# Designing a minibinder against Immunity protein 26

The site on Immunity protein 26 from Ruminococcus poses a problem of mixed chemistry. Nonpolar side chains from loops, strands and helices lie among acidic residues and exposed backbone groups, so a binder must cover the greasy patches without leaving polar atoms buried and unpaired.

Target sequence: MRRIVGNVGAFKLPNGEYGFGRIFKYADVAFYRHIGKNEKDLPKTEDYAFIVGVYNSSVSLMKYVEKRPYVTESEVTSPPTYIRDCISGEYSIYYANGDIVPSTYEECKNLEVCAVWELSHVIDRLMGDDKWQKCMAL

Starting binder, 91 residues: SIMVEGMENLTIKEMRELVNSPEFFEFSKDPKNLDAAKEGFRKFLLNHLPSPQVSVLMIQLDFSIRRRGKTPEDRAQLLVEFANTVLDAIE

Here is the predicted structure of the unmutated complex.
């Protein structure tokens, strides 16, 4: 599918079920907690498991299933993420609009790490492979 | 360039030897060569780490270069320091 904000795409999981993602602003996709039995078994609420940046090539692998309108920009804007400089150890908060603000471990510890994902690794995470969560702290 | 050609296929030991060589430092001072070295190292990392983690690391490098990379020497040194930090973590 094309990257159009508010559009929902489906993708096949290894167990034959379906995951869903909603296109957010910039590079971000919100992945639903709901798992469908087929590509028509759509999520009924905007309950996301996680929201991450996704490569355009990975968005292209998703199949368009529905357009979901939004009222405010915040509805389709990802929450802040963090960057940790691996040389200095310094933390920063990355806002979806591109702003970067110096921060601390305590302010960042519950944020998603700033990264761009391939769909295969999104699928691993949805299927309960928590190695990505532990490894992302590198 | 010959310096970065096949960089993705090196072992961790070979990569450490390459990035710590004076020739690699001098090569990396040219902006086009720095970009090529970064891309070669990114491809190397994809053979050792999942792509989201490689993305995290390359974003960290780009941020460090933007903040502290005042001179060609600084930018090359930041790449070398980054590479050694990452190699130590994955070894």
């Amino acid at each position: 599918m094309r990257r159009i904000v508010g559009n929902v795409g489906a993708f096949k999981l290894p167990n034959g079920e379906y995951g869903f993602g909603r296109i957010f602003k910039y590079a971000d996709v919100a992945f639903y907690r709901h798992i469908g039995k087929n590509e028509k078994d759509l999520p009924k609420t905007e309950d996301y498991a996680f929201i991450v940046g996704v490569y355009n090539s990975s968005v292209s692998l998703m199949k368009y299933v529905e357009k979901r309108p939004y009222v405010t920009e915040s509805e389709v804007t990802s929450p802040p993420t963090y960057i940790r400089d691996c040389i200095s150890g310094e933390y920063s908060i990355y806002y979806a609009n591109g702003d970067i603000v110096p921060s601390t471990y305590e302010e960042c510890k519950n944020l998603e790490v700033c990264a761009v994902w391939e769909l295969s690794h999104v699928i691993d995470r949805l299927m309960g492979d928590d190695k990505w969560q532990k490894c992302m702290a590198l | 360039s010959i310096m970065v050609e096949g960089m993705e296929n090196l072992t961790i030991k070979e990569m450490r030897e390459l990035v710590n060589s004076p020739e690699f430092f001098e090569f990396s001072k040219d902006p086009k060569n720095l970009d090529a070295a970064k891309e070669g190292f990114r491809k190397f990392l994809l053979n050792h780490l999942p792509s989201p983690q490689v993305s995290v690391l390359m974003i960290q490098l780009d941020f460090s270069i933007r903040r502290r990379g005042k001179t060609p020497e600084d930018r090359a040194q930041l790449l070398v320091e980054f590479a050694n930090t990452v190699l130590d973590a994955i070894e």

All structures and binding effects described here came from computational prediction rather than laboratory measurement.

The starting binder met the target mainly through helix 4. One end of that helix lay against target W117, H121 and M136, its middle crossed target V113 to V116, and its far end reached target D85 and E90. Helix 5 added contacts with target C86 and I87. Each step mutated the best design so far, called the reference, and was compared with it.

## The ends and flank of the interface

S51H/F63L: predicted binding held steady versus the starting design. At the head of helix 4, serine had hydrogen-bonded to target H121, whereas histidine rested against target Y55, E118 and H121 without that bond. Farther along, leucine kept the phenylalanine's contacts with target I83 and I100. The separate effects were unresolved, and neither mutation was kept.

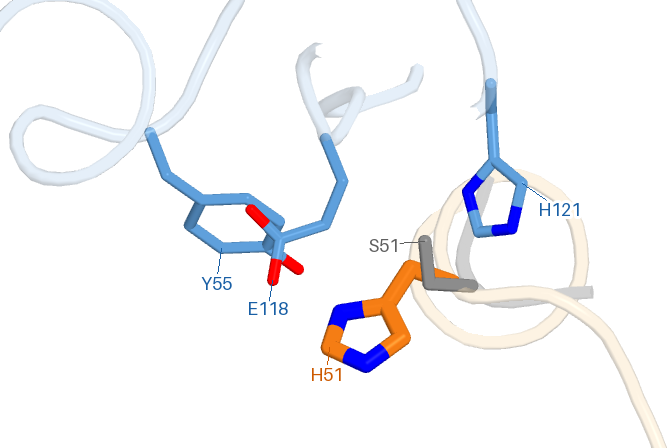
Binder S51H is shown with target Y55, E118 and H121, with the old side chain gray, the new one orange and target residues blue. Here and below, any dashes link polar atoms that lie close in one sampled model; a bond that most other predictions lack is treated as absent in the text.

A89L left predicted binding essentially unchanged. The alanine, on helix 5, had only grazed target L138, and the larger leucine found no lasting partner. The added nonpolar surface apparently went unused, and the starting design remained the reference.

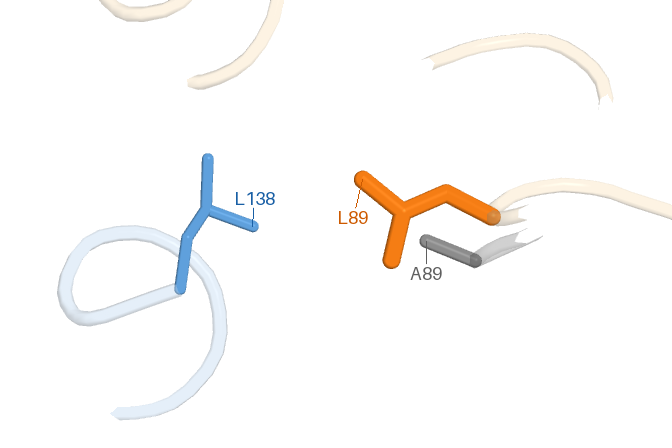
Binder A89L is shown with target L138.

## Helix 4 along the target's loops and strands

As a variant of the reference, V56A was predicted to be a stronger binder. Valine had touched target V113, A115 and M136, while alanine retained only V113. Elsewhere, binder P52 gained contact with target W132 and binder F63 with target S92. Removing a branched side chain may have let the helix settle better, and alanine also favors helical structure. V56A was carried forward.

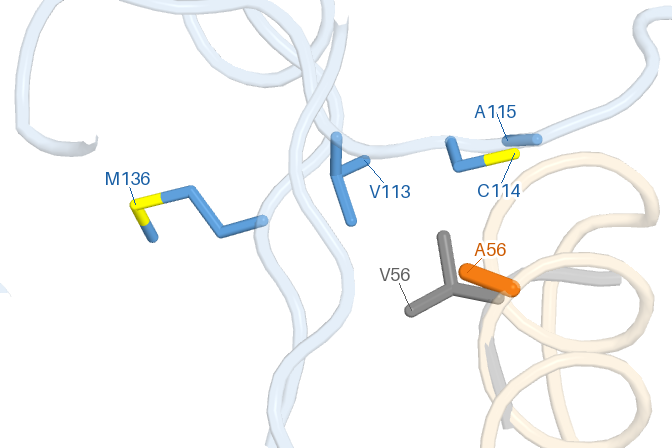
Binder V56A is shown with target V113, C114, A115 and M136.

For the R67K variant, the computed affinity improved. Arginine, at the far end of helix 4, had formed a salt bridge with target E90, which lysine scarcely reached despite carrying the same charge. Binder P52 also lost target W132, and binder F63 lost target I83. These losses did not explain the gain, but R67K joined the reference.

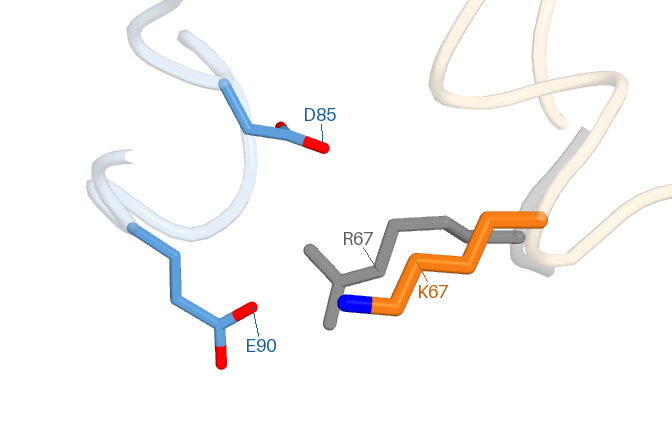
Binder R67K is shown with target D85 and E90.

## The head of helix 4 beside target H121

The next step introduced S51R, and modelled binding was impaired. Arginine gave up the serine's hydrogen bond to target H121 for a hydrogen bond to target Y55 and a salt bridge with target E118. Those partners may not have repaid the cost of ordering and partly desolvating a long, charged side chain. Serine stayed.

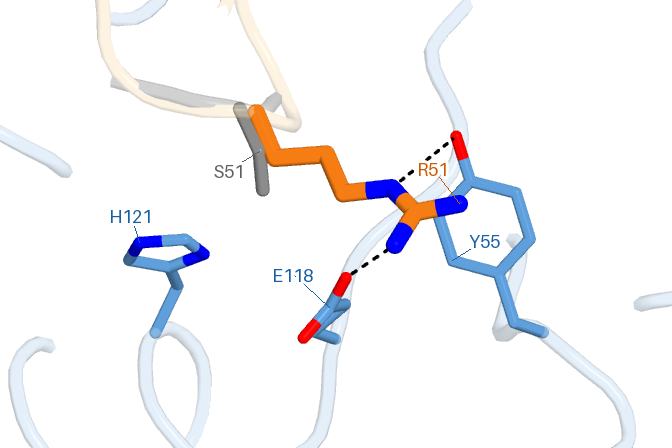
Binder S51R is shown with target Y55, E118 and H121.

S51Y: predicted binding deteriorated versus the reference. Tyrosine lay against target Y55, E118 and H121 and hydrogen-bonded to Y55, but the bond to H121 was again missing. Binder P52 regained target W132, while binder S55 stopped packing against target V116, suggesting that the ring disturbed its neighbors. The mutation was dropped.

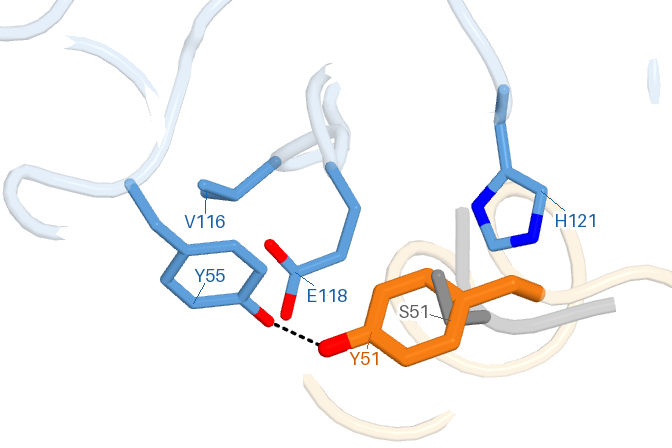
Binder S51Y is shown with target Y55, V116, E118 and H121.

S51A weakened predicted binding and was also dropped. Alanine touched target E118 but had no hydroxyl to offer target H121. Since a small replacement lost ground too, the serine's hydrogen bond probably mattered. Histidine had shed that bond without a net penalty, however, although in an earlier background and with F63L as a possible offset.

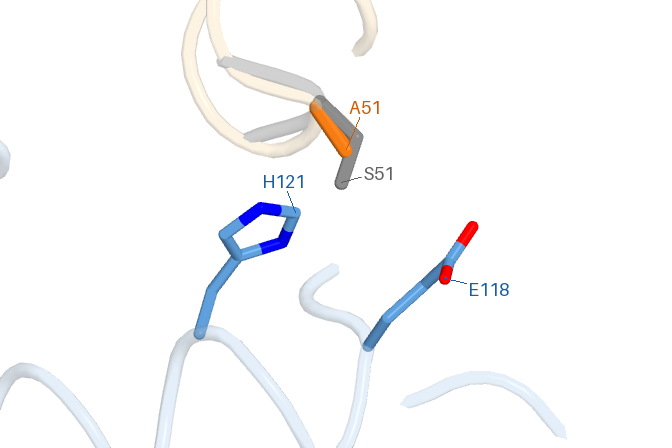
Binder S51A is shown with target E118 and H121.

## The surface around target C86 and L138

As a variant of the reference, L57D was expected to be a weaker binder. Both side chains reached target L138 from helix 4, but aspartate placed a charge against a hydrocarbon. The likely cost was shielding a carboxylate from water without giving it a partner. Leucine was retained.

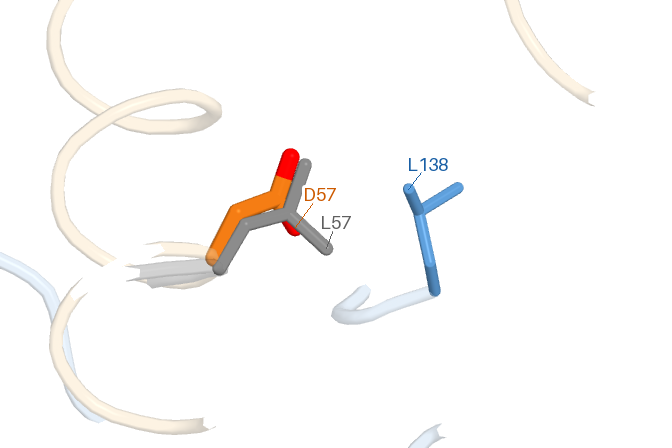
Binder L57D is shown with target L138.

For the Q60S variant, the predicted affinity rose. Glutamine, midway along helix 4, had pressed against target I83 and R84 and hydrogen-bonded to the backbone of target R84 and C86. Serine only skimmed that stretch. Binder P52 gained target W132 and binder F82 gained target I87, while binder I59 lost target A115. The shorter side chain may have allowed a better overall fit, even at the price of hydrogen bonds. Q60S entered the reference.

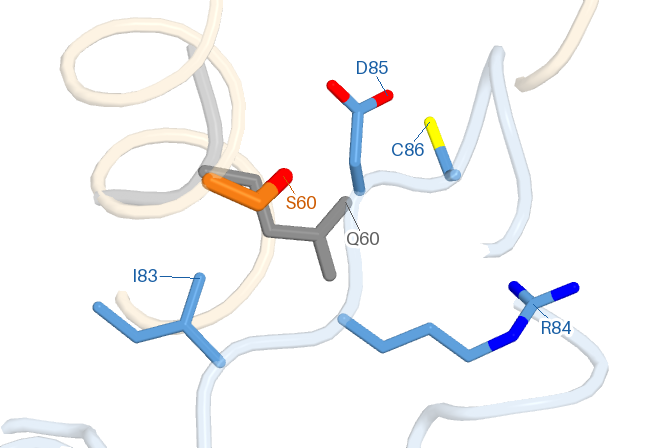
Binder Q60S is shown with target I83, R84, D85 and C86.

The binder was then changed by L57A, with no net effect on computed binding. Alanine largely withdrew from target L138. Binder T85 lost target C86 and binder A89 lost target L138, while binder I59 recovered target A115. This suggested that L57D had suffered from its charge more than from the missing leucine. The reference stood.

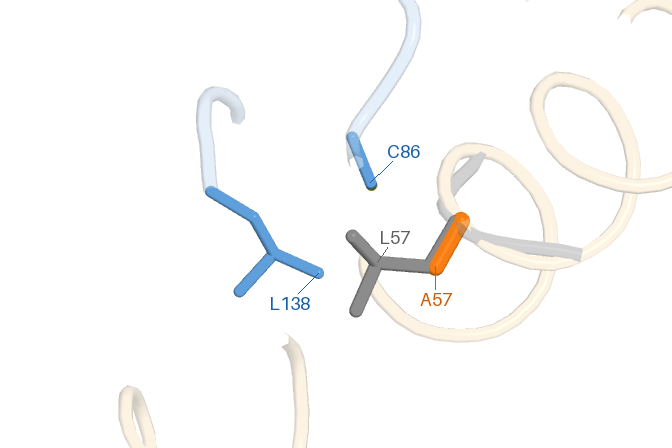
Binder L57A is shown with target C86 and L138.

## Helix 5 and the far end of helix 4

L78F/I90K: modelled binding worsened versus the reference. On helix 5, position 78 only brushed target I87 before and after, and position 90 had no consistent target contact in either form. Binder S64 lost its hydrogen bond to target D85. The ring or the new charge may have upset the binder's own packing, but neither was tested alone. Both were discarded.

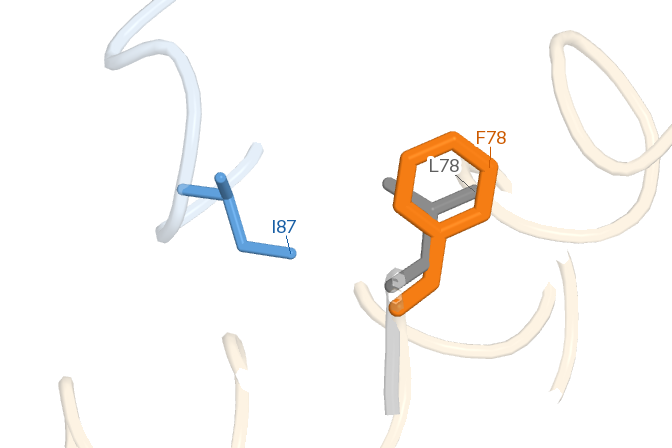
Binder L78F is shown with target I87.

F63H/S64A strengthened predicted binding. On helix 4, phenylalanine had contacted target S92 and I100, and the smaller, more polar histidine kept only I100. Alanine gave up the serine's hydrogen bond to target D85. Binder Q53 gained target M136 and binder I59 gained target A115, while binder P52 lost target W132. A steadier or slightly reseated helix could account for the result, though neither mutation could be credited alone. Both were carried forward.

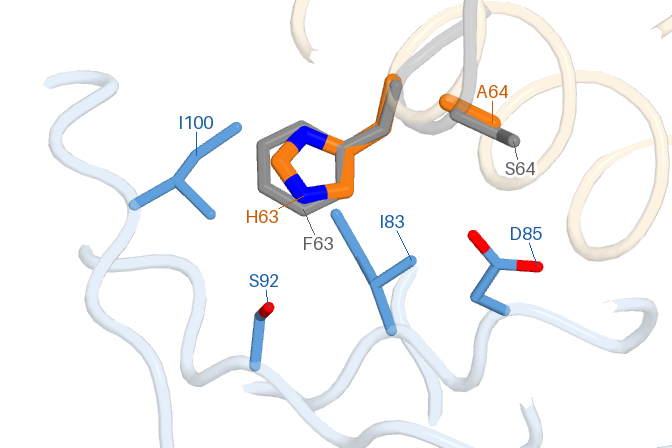
Binder F63H/S64A is shown with target I83, D85, S92 and I100.

As a variant of this reference, T85I was predicted to be an about equally effective binder. Isoleucine preserved the threonine's contact from helix 5 to target C86 and added target I87. The nonpolar pairing was chemically reasonable but brought no evident advantage, so threonine stayed.

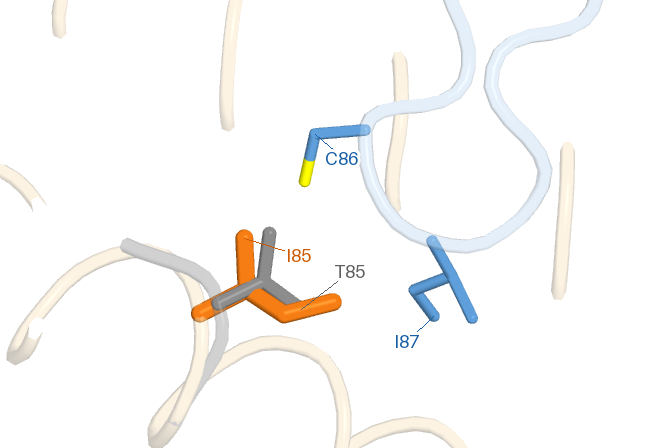
Binder T85I is shown with target C86 and I87.

## The contact face of helix 4

For the Q53L variant, the computed affinity held steady. Glutamine had touched target C135 and M136 and hydrogen-bonded to the C135 backbone, whereas leucine met only M136. Nonpolar contact with the methionine may have offset the lost bond, or the bond may have contributed little. The mutation was not kept.

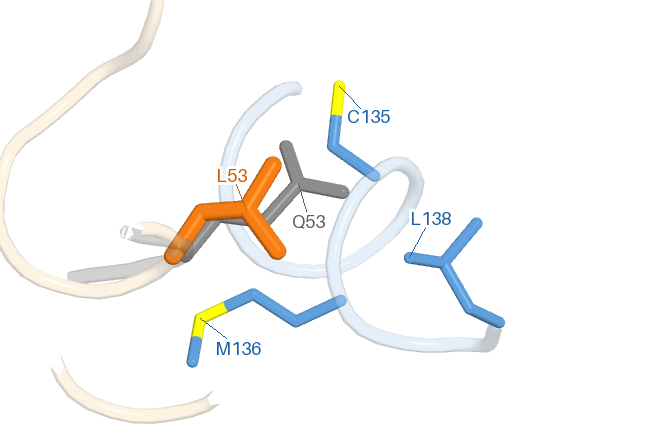
Binder Q53L is shown with target C135, M136 and L138.

The next step introduced S55I/E81I, and predicted binding was severely impaired. Binder S55 had hydrogen-bonded to the backbone of target V116, while isoleucine could only lean against target A115 and V116. On helix 5, position 81 touched target I87 either way. Binder I59 lost target A115, although binder A56 gained target V113 and binder Q53 bonded to the backbone of target M136. Covering a backbone polar group with a branched hydrocarbon was a plausible cause, but removal of the glutamate could also have contributed. The pair was rejected.

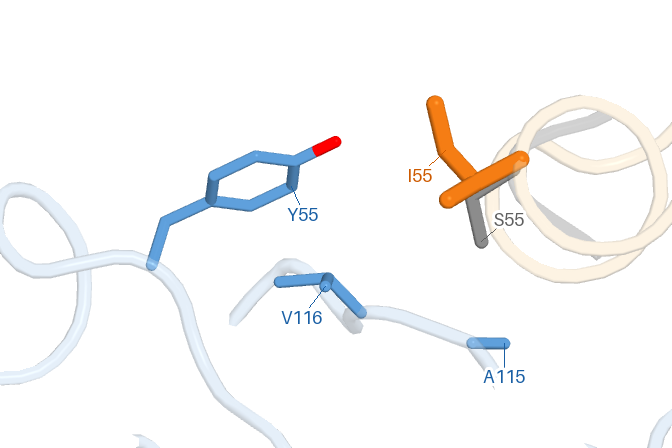
Binder S55I is shown with target Y55, A115 and V116.

H63N: predicted binding stayed level with the reference. Asparagine kept the contact with target I100 and added target I83, while binder Q53 lost target M136. An aromatic ring therefore seemed unnecessary here, but histidine remained in the reference.

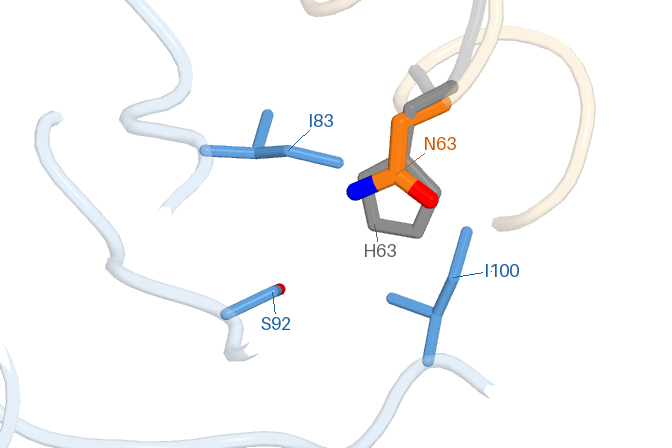
Binder H63N is shown with target I83, S92 and I100.

P52I/A56L weakened modelled binding. Isoleucine kept the proline's contacts with target W117, H121 and M136 and added target A115 and W132. Leucine reached target M136, which alanine had hardly touched, and binder Q53 lost its contact with that methionine. Crowding at position 56 would fit the earlier benefit of V56A, though losing a rigid proline at the head of the helix could also have mattered. Neither mutation was kept.

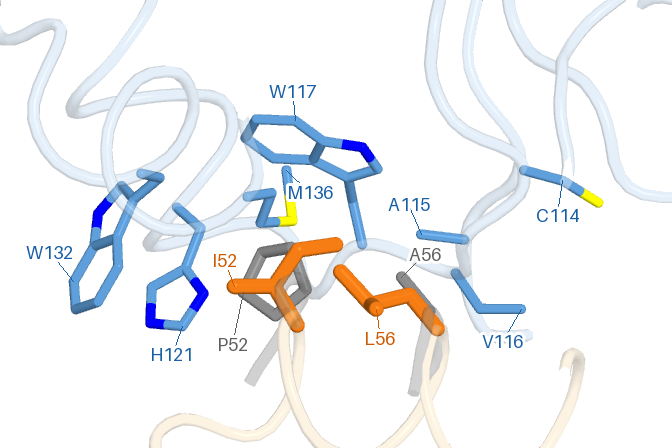
Binder P52I/A56L is shown with target C114, A115, V116, W117, H121, W132 and M136.

## The interface as a whole

The best design carried V56A/Q60S/F63H/S64A/R67K. It was predicted to bind far better than the starting design, and its interface was modelled with confidence.

Final sequence: SIMVEGMENLTIKEMRELVNSPEFFEFSKDPKNLDAAKEGFRKFLLNHLPSPQVSALMISLDHAIRKRGKTPEDRAQLLVEFANTVLDAIE

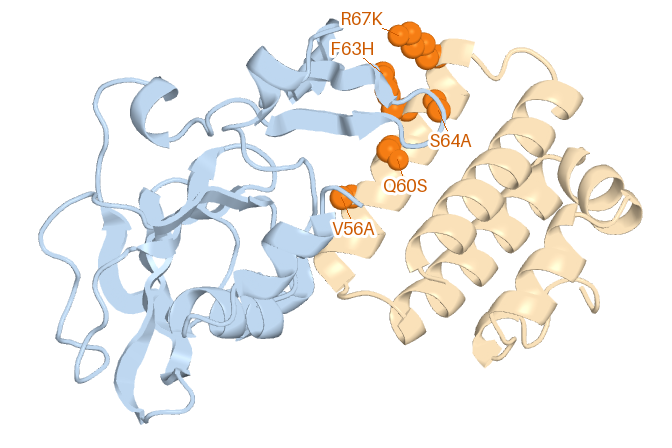
The final complex is shown with the target pale blue, the binder pale orange and the side chains of V56A/Q60S/F63H/S64A/R67K as orange spheres.

The predictions favored an interface carried by helix 4, with small hydroxyl side chains at binder S51 and S55 hydrogen-bonding to target H121 and the target V116 backbone. Nonpolar packing came from binder P50 and P52 around target W117, W132 and M136, from binder I59 against target I83, C114 and A115, and from binder F82 against target C86 and I87. Binder R68 supplied a positive partner for target D85. Of these, P50, I59, R68 and F82 were never varied, so their roles rested on modelled contacts alone.

Along the middle of helix 4, the predictions favored compact residues, alanine at 56 and serine at 60. Farther on, they preferred H63 and A64 as a pair, and lysine over arginine at 67. Binder positions 53, 63, 85 and 89 tolerated substitution, and 57 accepted either leucine or alanine. The predictions argued against aspartate beside target L138, against arginine, tyrosine or alanine at 51, and against L78F/I90K, P52I/A56L and especially S55I/E81I. Overall, they favored keeping the small polar anchors and limiting bulk along the helix over lengthening side chains to collect more contacts.